# Mutating a minibinder against a cobalamin B12-binding domain protein

The target is a cobalamin B12-binding domain protein from Thermodesulfobacteriota.

Target sequence: MISENVYNNYLDHLLGGRRAQCARIVQELLDQEIAIKDLYSGLFQESLYETGRLWERNKISVAREHLVTAITEGLMNLVYPAMFGKEKNGKSAVVSCVPNEPHRVGAKMASDVFELHGWSVYFLGADTPIDDLLRFVERVKPDLVGLSCSAYFNFPNLILEIEALKAEFASLDIAVGGRVLAIENLDSINKYPNTMCIHSLPELEDMLQSSRFVVA

Starting binder sequence: MTNEEIAEIVKEESKRKIEELGINSTEGVKKLIKKEISKFISPSDEEPFENVFRKVMYRLIGFPG

The predicted pose of the binder on its target:
């Protein structure tokens, strides 16, 4: 668990754009052998949420928020080598943002969480066309496809991708994440078989530890 | 009406119009939201206008993020 004092110091440096100080704090936590999941949920995700709330409340500019996001992505790359040597579980996931979705950091965090649990992950990033996703899934034959959708105007693209995946890969598990889940009626998603809504990184971890995905 | 109440009304109207008009870009959504806010707050009232704009953008797009 990350102490309130460490979090507040990190957040102050992050909002101030002090990349090197943020990196020192992260490295010190790694040296203290913090659980990587606690870095992702308690430091990275929580500070990004707080930054979003500060922007919403007109306390910081768009440029400041973008700087925070960029620093956070860089820090995730600093943490990634600590995941080396994790035993693979033989499962794979393809994780993609829906077309025209610019918000990729949440999907990247989710991809790293899959990897922490031994999955092989193909993170396709933002703006992969539907047909390209289908052909990639056909080739790779993943155990699960993760779709990220945050901007409300992309909800039709989310539905199109779910339907296209189900039409070609009827039994494929689909996990949906992103801010759109706070806005939309989830019945529009939950009606599809083998399709689930994941509202948080801890909820993703619960799914990954469930009997459906853990080899007995 | 409070800025919070205005933001909720604008969010719901913008959501409906995004669906109805097929708006599929951040810039199109921004333009729509500003038009909807203008029904309640003059654009010349810059601070209240911006406060509502950011609330609605955050709720519909998750901007920034």
């Amino acid at each position: 668990m990350i102490s309130e004092n460490v979090y507040n110091n990190y957040l102050d440096h992050l909002l101030g754009g002090r990349r090197a100080q943020c990196a020192r704090i992260v490295q010190e936590l790694l040296d203290q052998e913090i659980a990587i999941k606690d870095l992702y949920s308690g430091l990275f995700q929580e500070s990004l949420y707080e930054t979003g709330r500060l922007w919403e409340r007109n306390k910081i500019s768009v440029a400041r928020e973008h700087l925070v996001t960029a620093i956070t992505e860089g820090l995730m790359n600093l943490v990634y080598p600590a995941m080396f040597g994790k035993e693979k579980n033989g499962k794979s996931a393809v994780v993609s943002c829906v077309p025209n979705e610019p918000h990729r950091v949440g999907a990247k965090m989710a991809s790293d969480v899959f990897e922490l649990h031994g999955w092989s992950v193909y993170f396709l990033g933002a703006d992969t066309p539907i047909d390209d996703l289908l052909r990639f899934v056909e080739r790779v034959k993943p155990d699960l496809v993760g779709l990220s959708c945050s901007a409300y105007f992309n909800f039709p693209n989310l539905i199109l991708e779910i339907e296209a995946l189900k039409a070609e890969f009827a039994s494929l598990d689909i996990a949906v994440g992103g801010r759109v889940l706070a806005i939309e009626n989830l019945d529009s998603i939950n009606k599809y078989p083998n399709t689930m809504c994941i509202h948080s990184l801890p909820e993703l971890e619960d799914m990954l530890q469930s009997s459906r995905f853990v080899v007995a | 009406m409070t800025n919070e109440e205005i933001a909720e009304i604008v969010k719901e109207e913008s959501k409906r119009k995004i669906e109805e008009l097929g708006i599929n870009s951040t810039e199109g959504v921004k333009k729509l939201i500003k038009k909807e806010i203008s029904k309640f707050i003059s654009p010349s009232d810059e601070e209240p206008f911006e406060n509502v704009f950011r609330k609605v953008m955050y709720r519909l797009i998750g901007f920034p993020g």

All structures and outcomes here are computed predictions, not measurements.

1. What does L60N/I61H do to target engagement? Engagement is predicted to be far weaker than in the starting design, which remains the running best. In binder helix 3, Leu60 packs against target Tyr152 and shares a backbone hydrogen bond with it, while Ile61 rests on target Ala151 and Phe153. The mutant cannot be placed reliably. Polar side chains probably suit this hydrophobic patch poorly, though either mutation could be responsible.

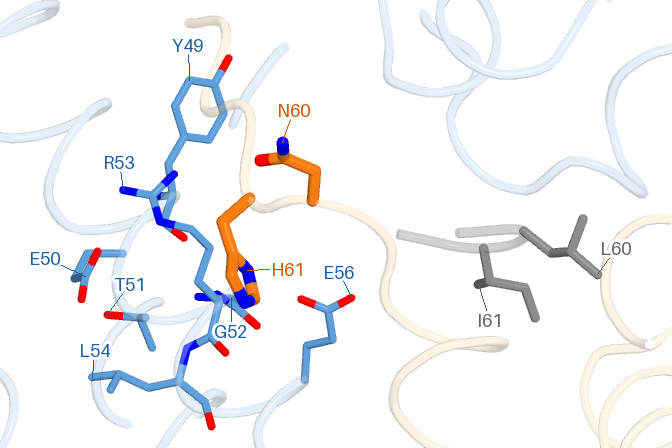
L60N/I61H on the earlier pose near target Tyr49, Gly52 and Glu56, with old side chains gray, new ones orange and target residues blue. The close-ups each come from a single predicted structure, whose polar contacts are dashed; the text goes by what most predictions agree on, which may be fewer bonds.

2. Is E50F a neutral change for binding? No, it is predicted to be detrimental. Glu50, in binder helix 3, only grazes target Asn58, yet phenylalanine leaves the binding position uncertain. So marginal a contact does not explain the loss.

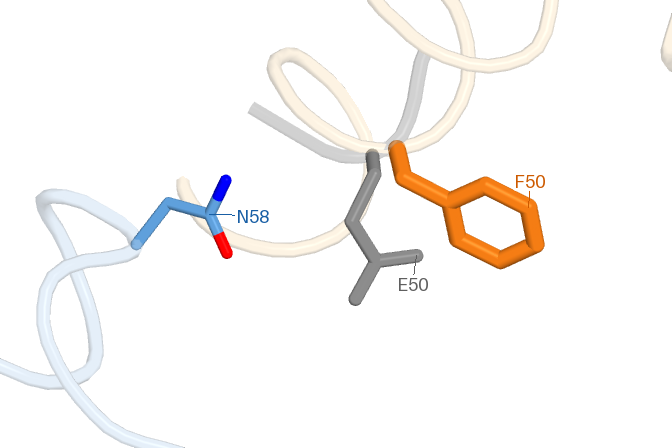
E50F beside target Asn58.

3. What happens to binding when the binder carries E19R/V29T? Predicted binding improves, and this mutant becomes the running best. In binder helix 1, Glu19 packs and hydrogen-bonds with target Tyr152 but lies near the like charge of target Glu184. Arg19 trades these contacts for a salt bridge to Glu184. In helix 2, Thr29 touches target Phe153 more lightly than valine does. Turning repulsion into attraction plausibly helps, but neither mutation is tested alone.

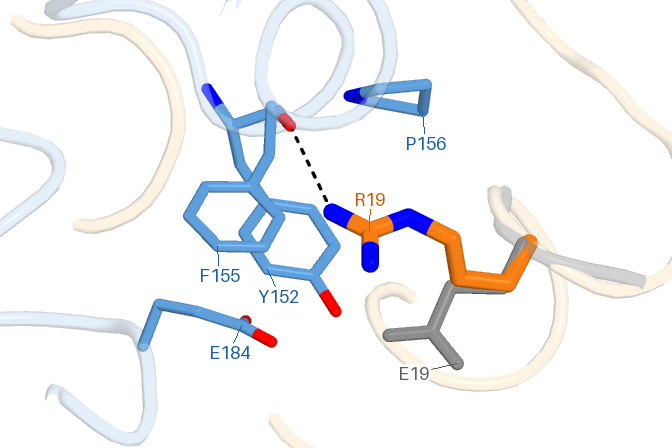
E19R with target Tyr152, Phe155, Pro156 and Glu184.

4. True or false: R54N/K55A and the running best bind about equally? True, as modelled, and the mutations are not kept. In binder helix 3, Arg54 packs on target Trp55, Glu56 and Asn58, hydrogen-bonding to Asn58 and the backbones of Trp55 and Ile60. Asn54 retains the Trp55 packing and Asn58 bond, while binder Ala55 loses most of lysine's contact with target Glu56. New contacts may compensate: binder Glu50 meets target Asn58, and binder Tyr58 gains a hydrogen bond to target Arg179.

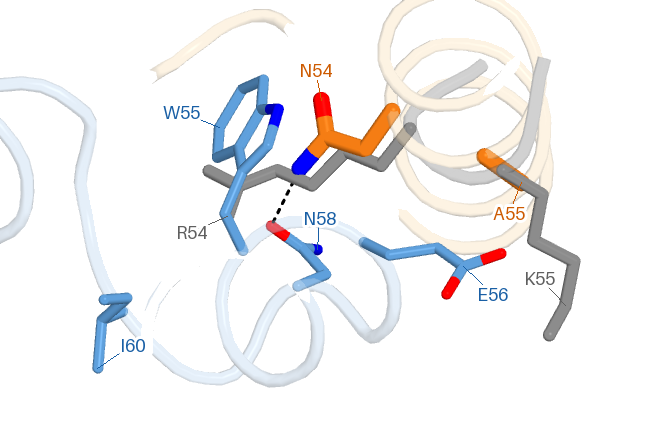
R54N/K55A with target Trp55, Glu56, Asn58 and Ile60.

5. What consequence would you predict for R59K/P64M? Much weaker engagement is expected, with no dependable pose. Binder Arg59, in helix 3, only brushes the target, whereas Pro64, in the tail loop, sits against target Trp55 and Val62. Losing proline's rigid ring may unsettle that packing, although the two effects cannot be separated.

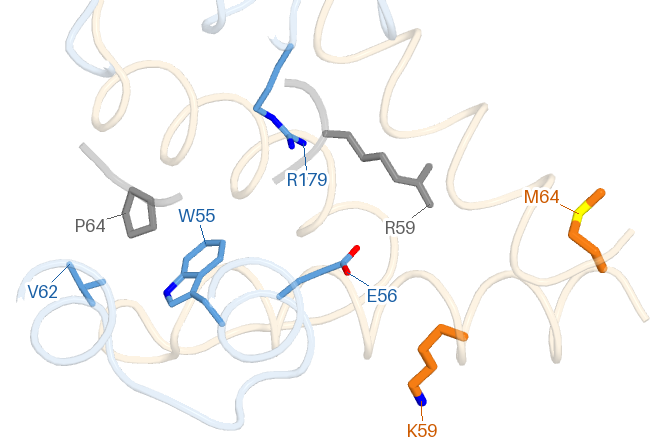
R59K/P64M on the earlier pose, with target Trp55, Glu56, Val62 and Arg179.

6. Is K15L/S25W neutral as far as binding goes? No, it is predicted to be highly detrimental. Lys15, in binder helix 1, lies against target Tyr152 and Ile183 and hydrogen-bonds to the Ile183 backbone, which a leucine side chain cannot do. Binder Ser25, in a loop, skims target Phe153. The mutant has no convincing placement, perhaps through the lost bond, tryptophan's bulk, or both.

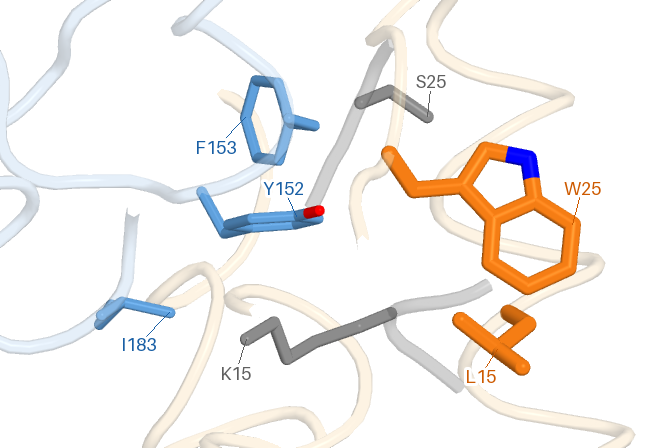
K15L/S25W on the earlier pose, with target Tyr152, Phe153 and Ile183.

7. What happens to binding with S25M alone? Predicted binding deteriorates sharply, and no reliable complex emerges. Serine's faint contact with target Phe153 does not account for this. The binder's loop may need a small or polar residue here.

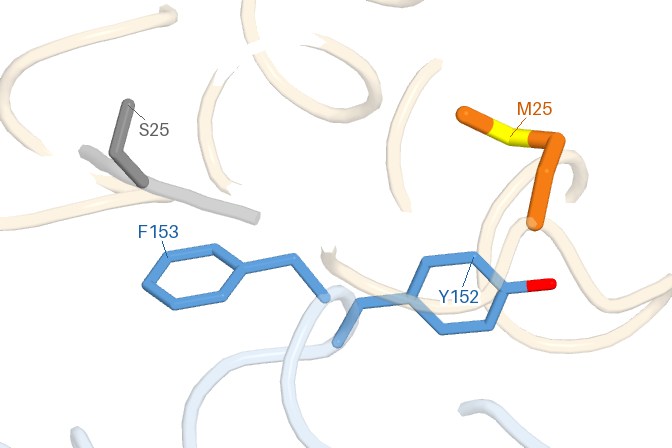
S25M on the earlier pose, with target Tyr152 and Phe153.

8. True or false: M57L/L60Y binds about as well as the running best? False; it is predicted to bind far worse, with an uncertain pose. In binder helix 3, Met57 packs on target Trp55 and Leu60 on target Tyr152. Branched leucine or larger tyrosine may fit poorly against these rings, suggesting that shape matters alongside hydrophobicity.

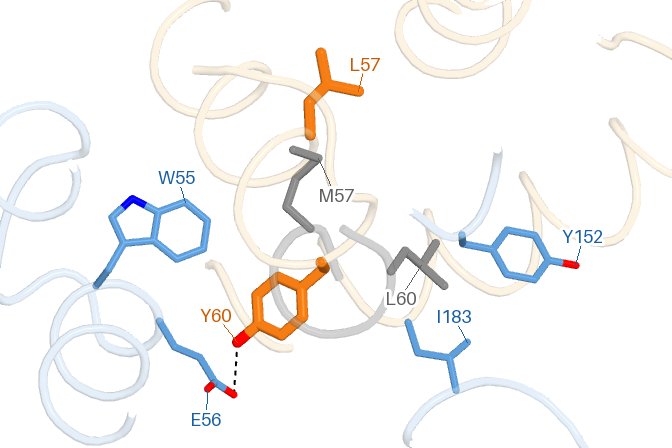
M57L/L60Y with target Trp55, Glu56, Tyr152 and Ile183.

9. How would T29V/N51D affect target engagement? Computed engagement is weaker. Binder Val29 regains its packing on target Phe153, but in helix 3, Asp51 loses asparagine's hydrogen bond to target Asn58 and finds no lasting contact. That loss may outweigh the packing, or threonine may simply suit position 29 better.

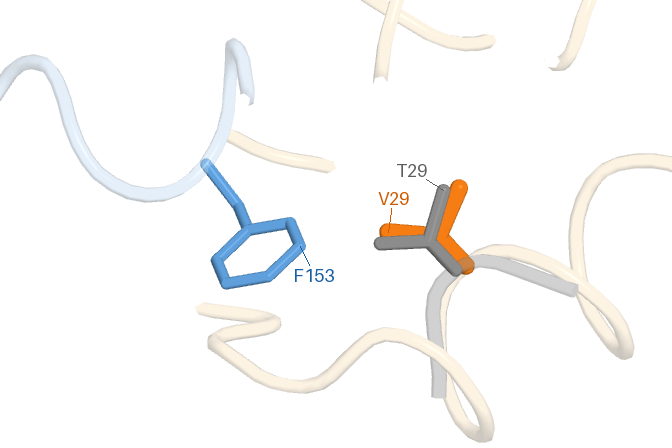
T29V beside target Phe153.

10. Is Y58L/I61F a neutral change? No, predicted binding suffers greatly. Binder Tyr58 packs against target Gly52, Trp55, Glu56 and Arg179, and its backbone hydrogen-bonds to Arg179. Binder Ile61 contacts target Ala151 and Phe153, with a backbone hydrogen bond to His103. The mutant cannot be positioned with confidence. Leucine may fill the first site poorly, or phenylalanine may crowd the second.

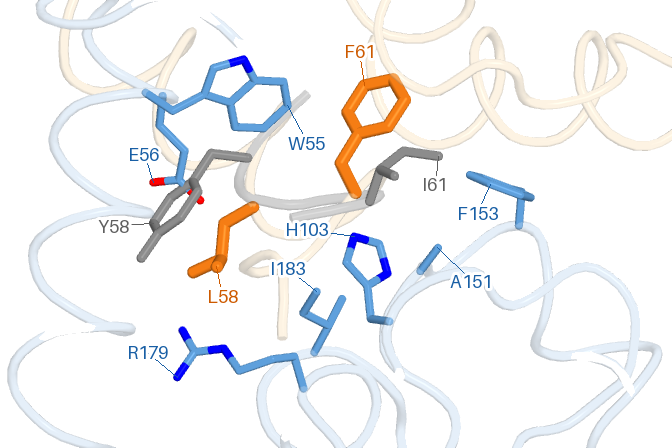
Y58L/I61F with target Trp55, His103, Ala151, Phe153 and Arg179.

11. What happens when the binder carries R19Q/R54L? Modelled binding deteriorates severely, leaving no trustworthy pose. Binder Gln19 cannot form arginine's salt bridge to target Glu184, and the Leu54 side chain cannot hydrogen-bond to target Trp55, Asn58 or Ile60. Either loss could contribute.

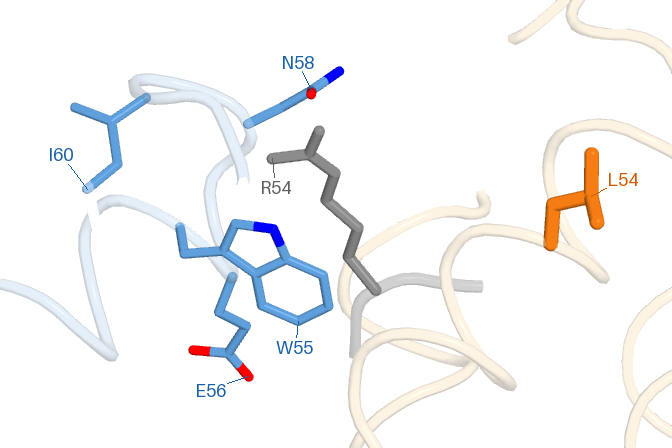
R54L on the earlier pose, with target Trp55, Glu56, Asn58 and Ile60.

12. True or false: Y58K and the running best bind about equally? False; the mutant is predicted to bind far worse, and its placement is unresolved. Lysine removes the binder's ring from target Trp55 and would bring a positive charge near target Arg179. This site probably prefers an uncharged side chain with a hydrophobic surface.

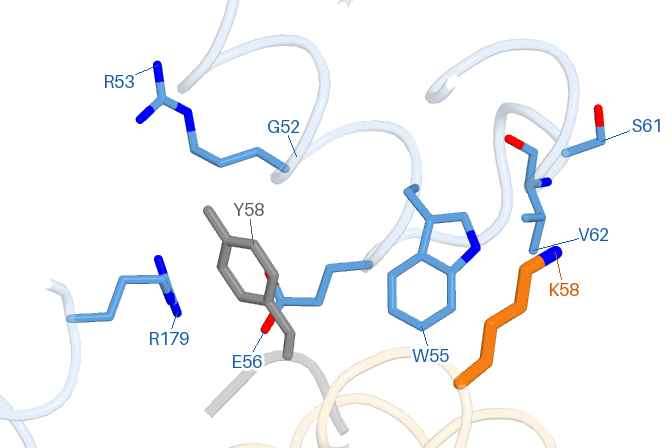
Y58K on the earlier pose, with target Gly52, Trp55, Glu56 and Arg179.

13. What consequence would you predict for K11F? Stronger engagement is expected, and this mutant becomes the running best. Lys11, in binder helix 1, has no persistent target contact, whereas Phe11 packs on target Ile183. The added hydrophobic contact apparently outweighs the packing lost between binder Lys15 and target Ile183, and between binder Lys55 and target Glu56.

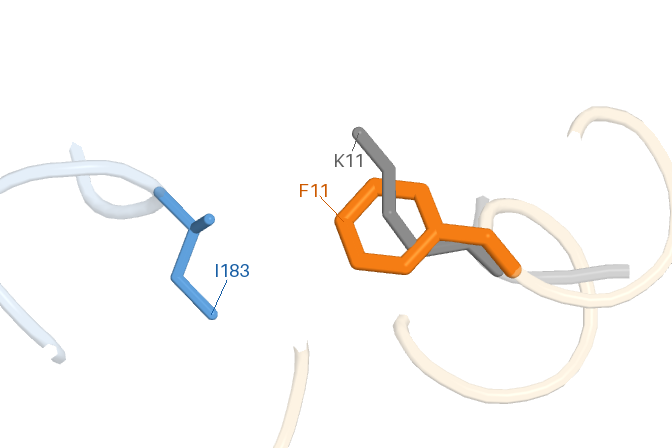
K11F beside target Ile183.

14. Is S25N neutral for binding? Yes, it is predicted to be neutral, and the binder keeps Ser25. Both side chains only graze target Phe153. Set beside the methionine and tryptophan mutants, this suggests that the loop accommodates small polar residues better than large hydrophobic ones.

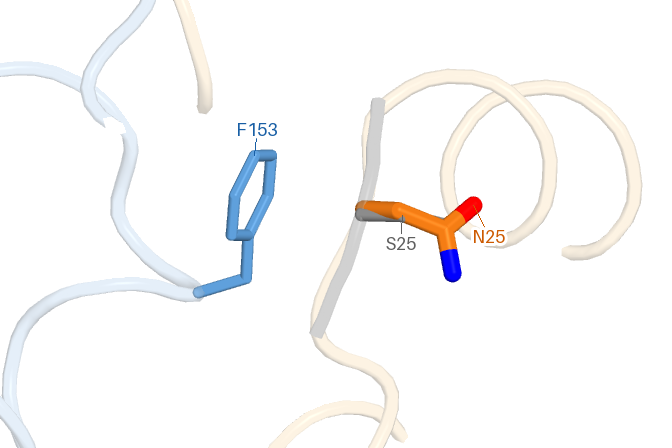
S25N beside target Phe153.

15. What happens to binding with R19M/F63G? Predicted binding improves, and both mutations join the running best. Binder Met19 exchanges arginine's hydrogen bond to target Tyr152 and salt bridge to Glu184 for packing on Tyr152 and Pro156. In the binder's tail, Phe63 packs on target Gly52, Trp55 and Glu65 and makes a backbone hydrogen bond to His103; Gly63 merely brushes Trp55 and His103. Meanwhile, binder Lys55 gains a salt bridge to target Glu56, and binder Pro64 reaches target Glu65. Methionine's packing, a resettled tail, or both may explain the gain.

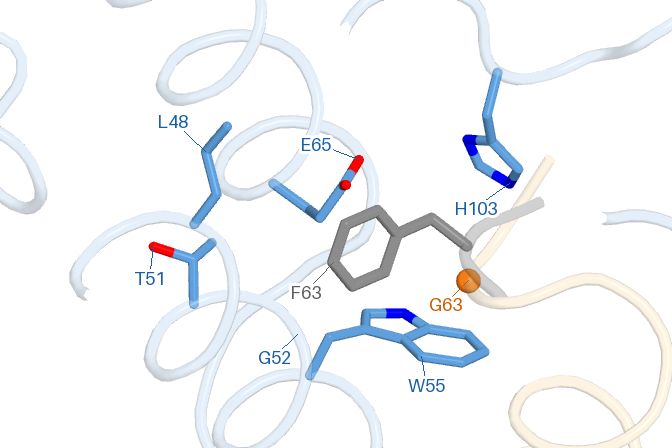
F63G with target Gly52, Trp55, Glu65 and His103.

16. True or false: Y58I binds about as well as the running best? True, by prediction, and the binder keeps Tyr58. Isoleucine still packs on target Trp55 and Glu56 but gives up Gly52 and Arg179. The binder also loses its Asn51 hydrogen bond, its Lys55 salt bridge and Ile61's packing on target Ala151. Hydrophobic contact with Trp55 may therefore matter more here than an aromatic ring.

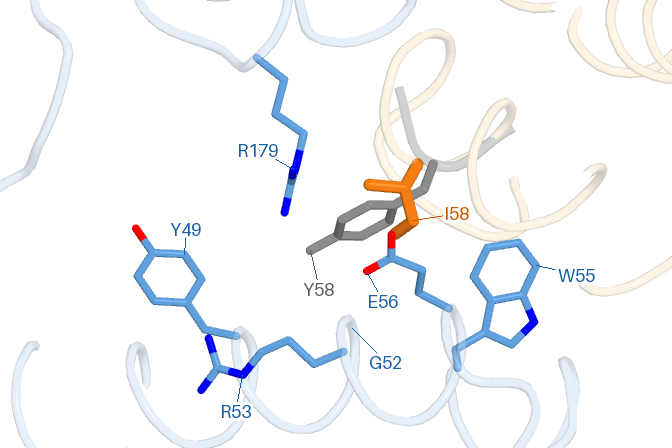
Y58I with target Gly52, Trp55, Glu56 and Arg179.

17. What does T29W do to target engagement? Computed engagement is far weaker. Binder Thr29 hardly meets target Phe153, while tryptophan packs on Ala151, Phe153 and Asn154, and binder Leu60 also reaches Phe153. However, binder Lys15 loses its bond to the target Ile183 backbone, and binder Ile18 leaves target Tyr152. The large ring may gain its contacts by displacing helix 1.

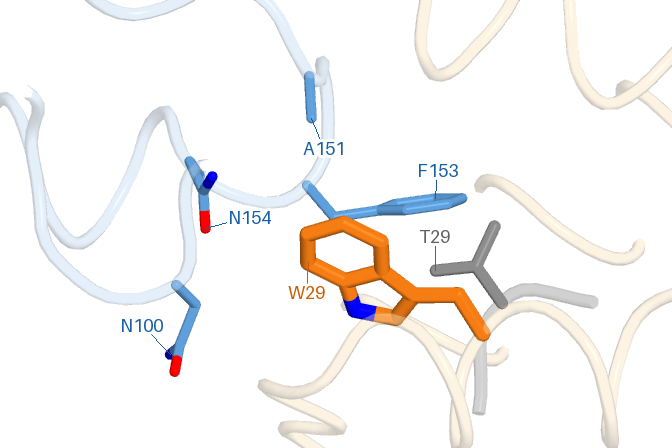
T29W with target Asn100, Ala151, Phe153 and Asn154.

18. Is E50N/R54I a neutral change? No, it is predicted to weaken binding. Binder Asn50, like glutamate, only skims target Asn58. Ile54 keeps arginine's packing on target Trp55, Glu56 and Asn58 but none of its hydrogen bonds, and binder Lys55 loses its salt bridge. Since the Asn54 mutant is tolerated, hydrogen bonding here plausibly matters, though position 54 is never changed alone.

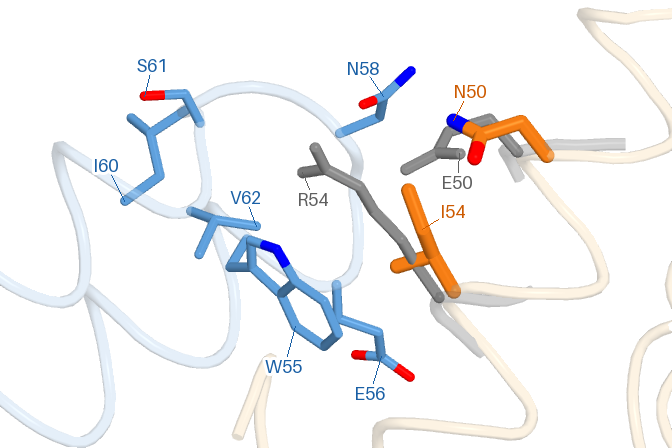
E50N/R54I with target Trp55, Glu56, Asn58 and Ile60.

The best design overall is mutant 15, which carries K11F/E19M/V29T/F63G relative to the start and is predicted to bind far better.

Final binder sequence: MTNEEIAEIVFEESKRKIMELGINSTEGTKKLIKKEISKFISPSDEEPFENVFRKVMYRLIGGPG

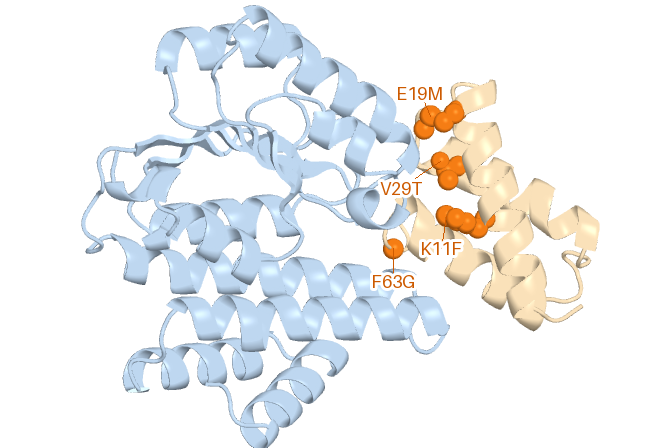
The final complex, with the target pale blue, the binder pale orange and side chains that differ from the start as orange spheres.

The predictions favor a binder that covers two target patches. Around target Tyr152, Phe153, Pro156 and Ile183, they favor well-fitted hydrophobic side chains: binder Phe11, Ile18, Met19, Leu60 and Ile61, with Lys15 hydrogen-bonding to the target backbone. Around target Trp55, Glu56 and Asn58, they favor packing from binder Met57, Pro64 and tyrosine or isoleucine at 58, supported by hydrogen bonds from Asn51 and arginine or asparagine at 54. Binder position 63 needs no large side chain. Several of these preferences rest on paired mutations and remain tentative.

On the binder, the predictions argue against large hydrophobic residues at 25, tryptophan at 29, phenylalanine at 50, lysine at 58, polar replacements at 60 and 61 together, and probably a negative charge at 19, near target Glu184. Added packing appears most useful where it leaves the existing hydrogen bonds in place.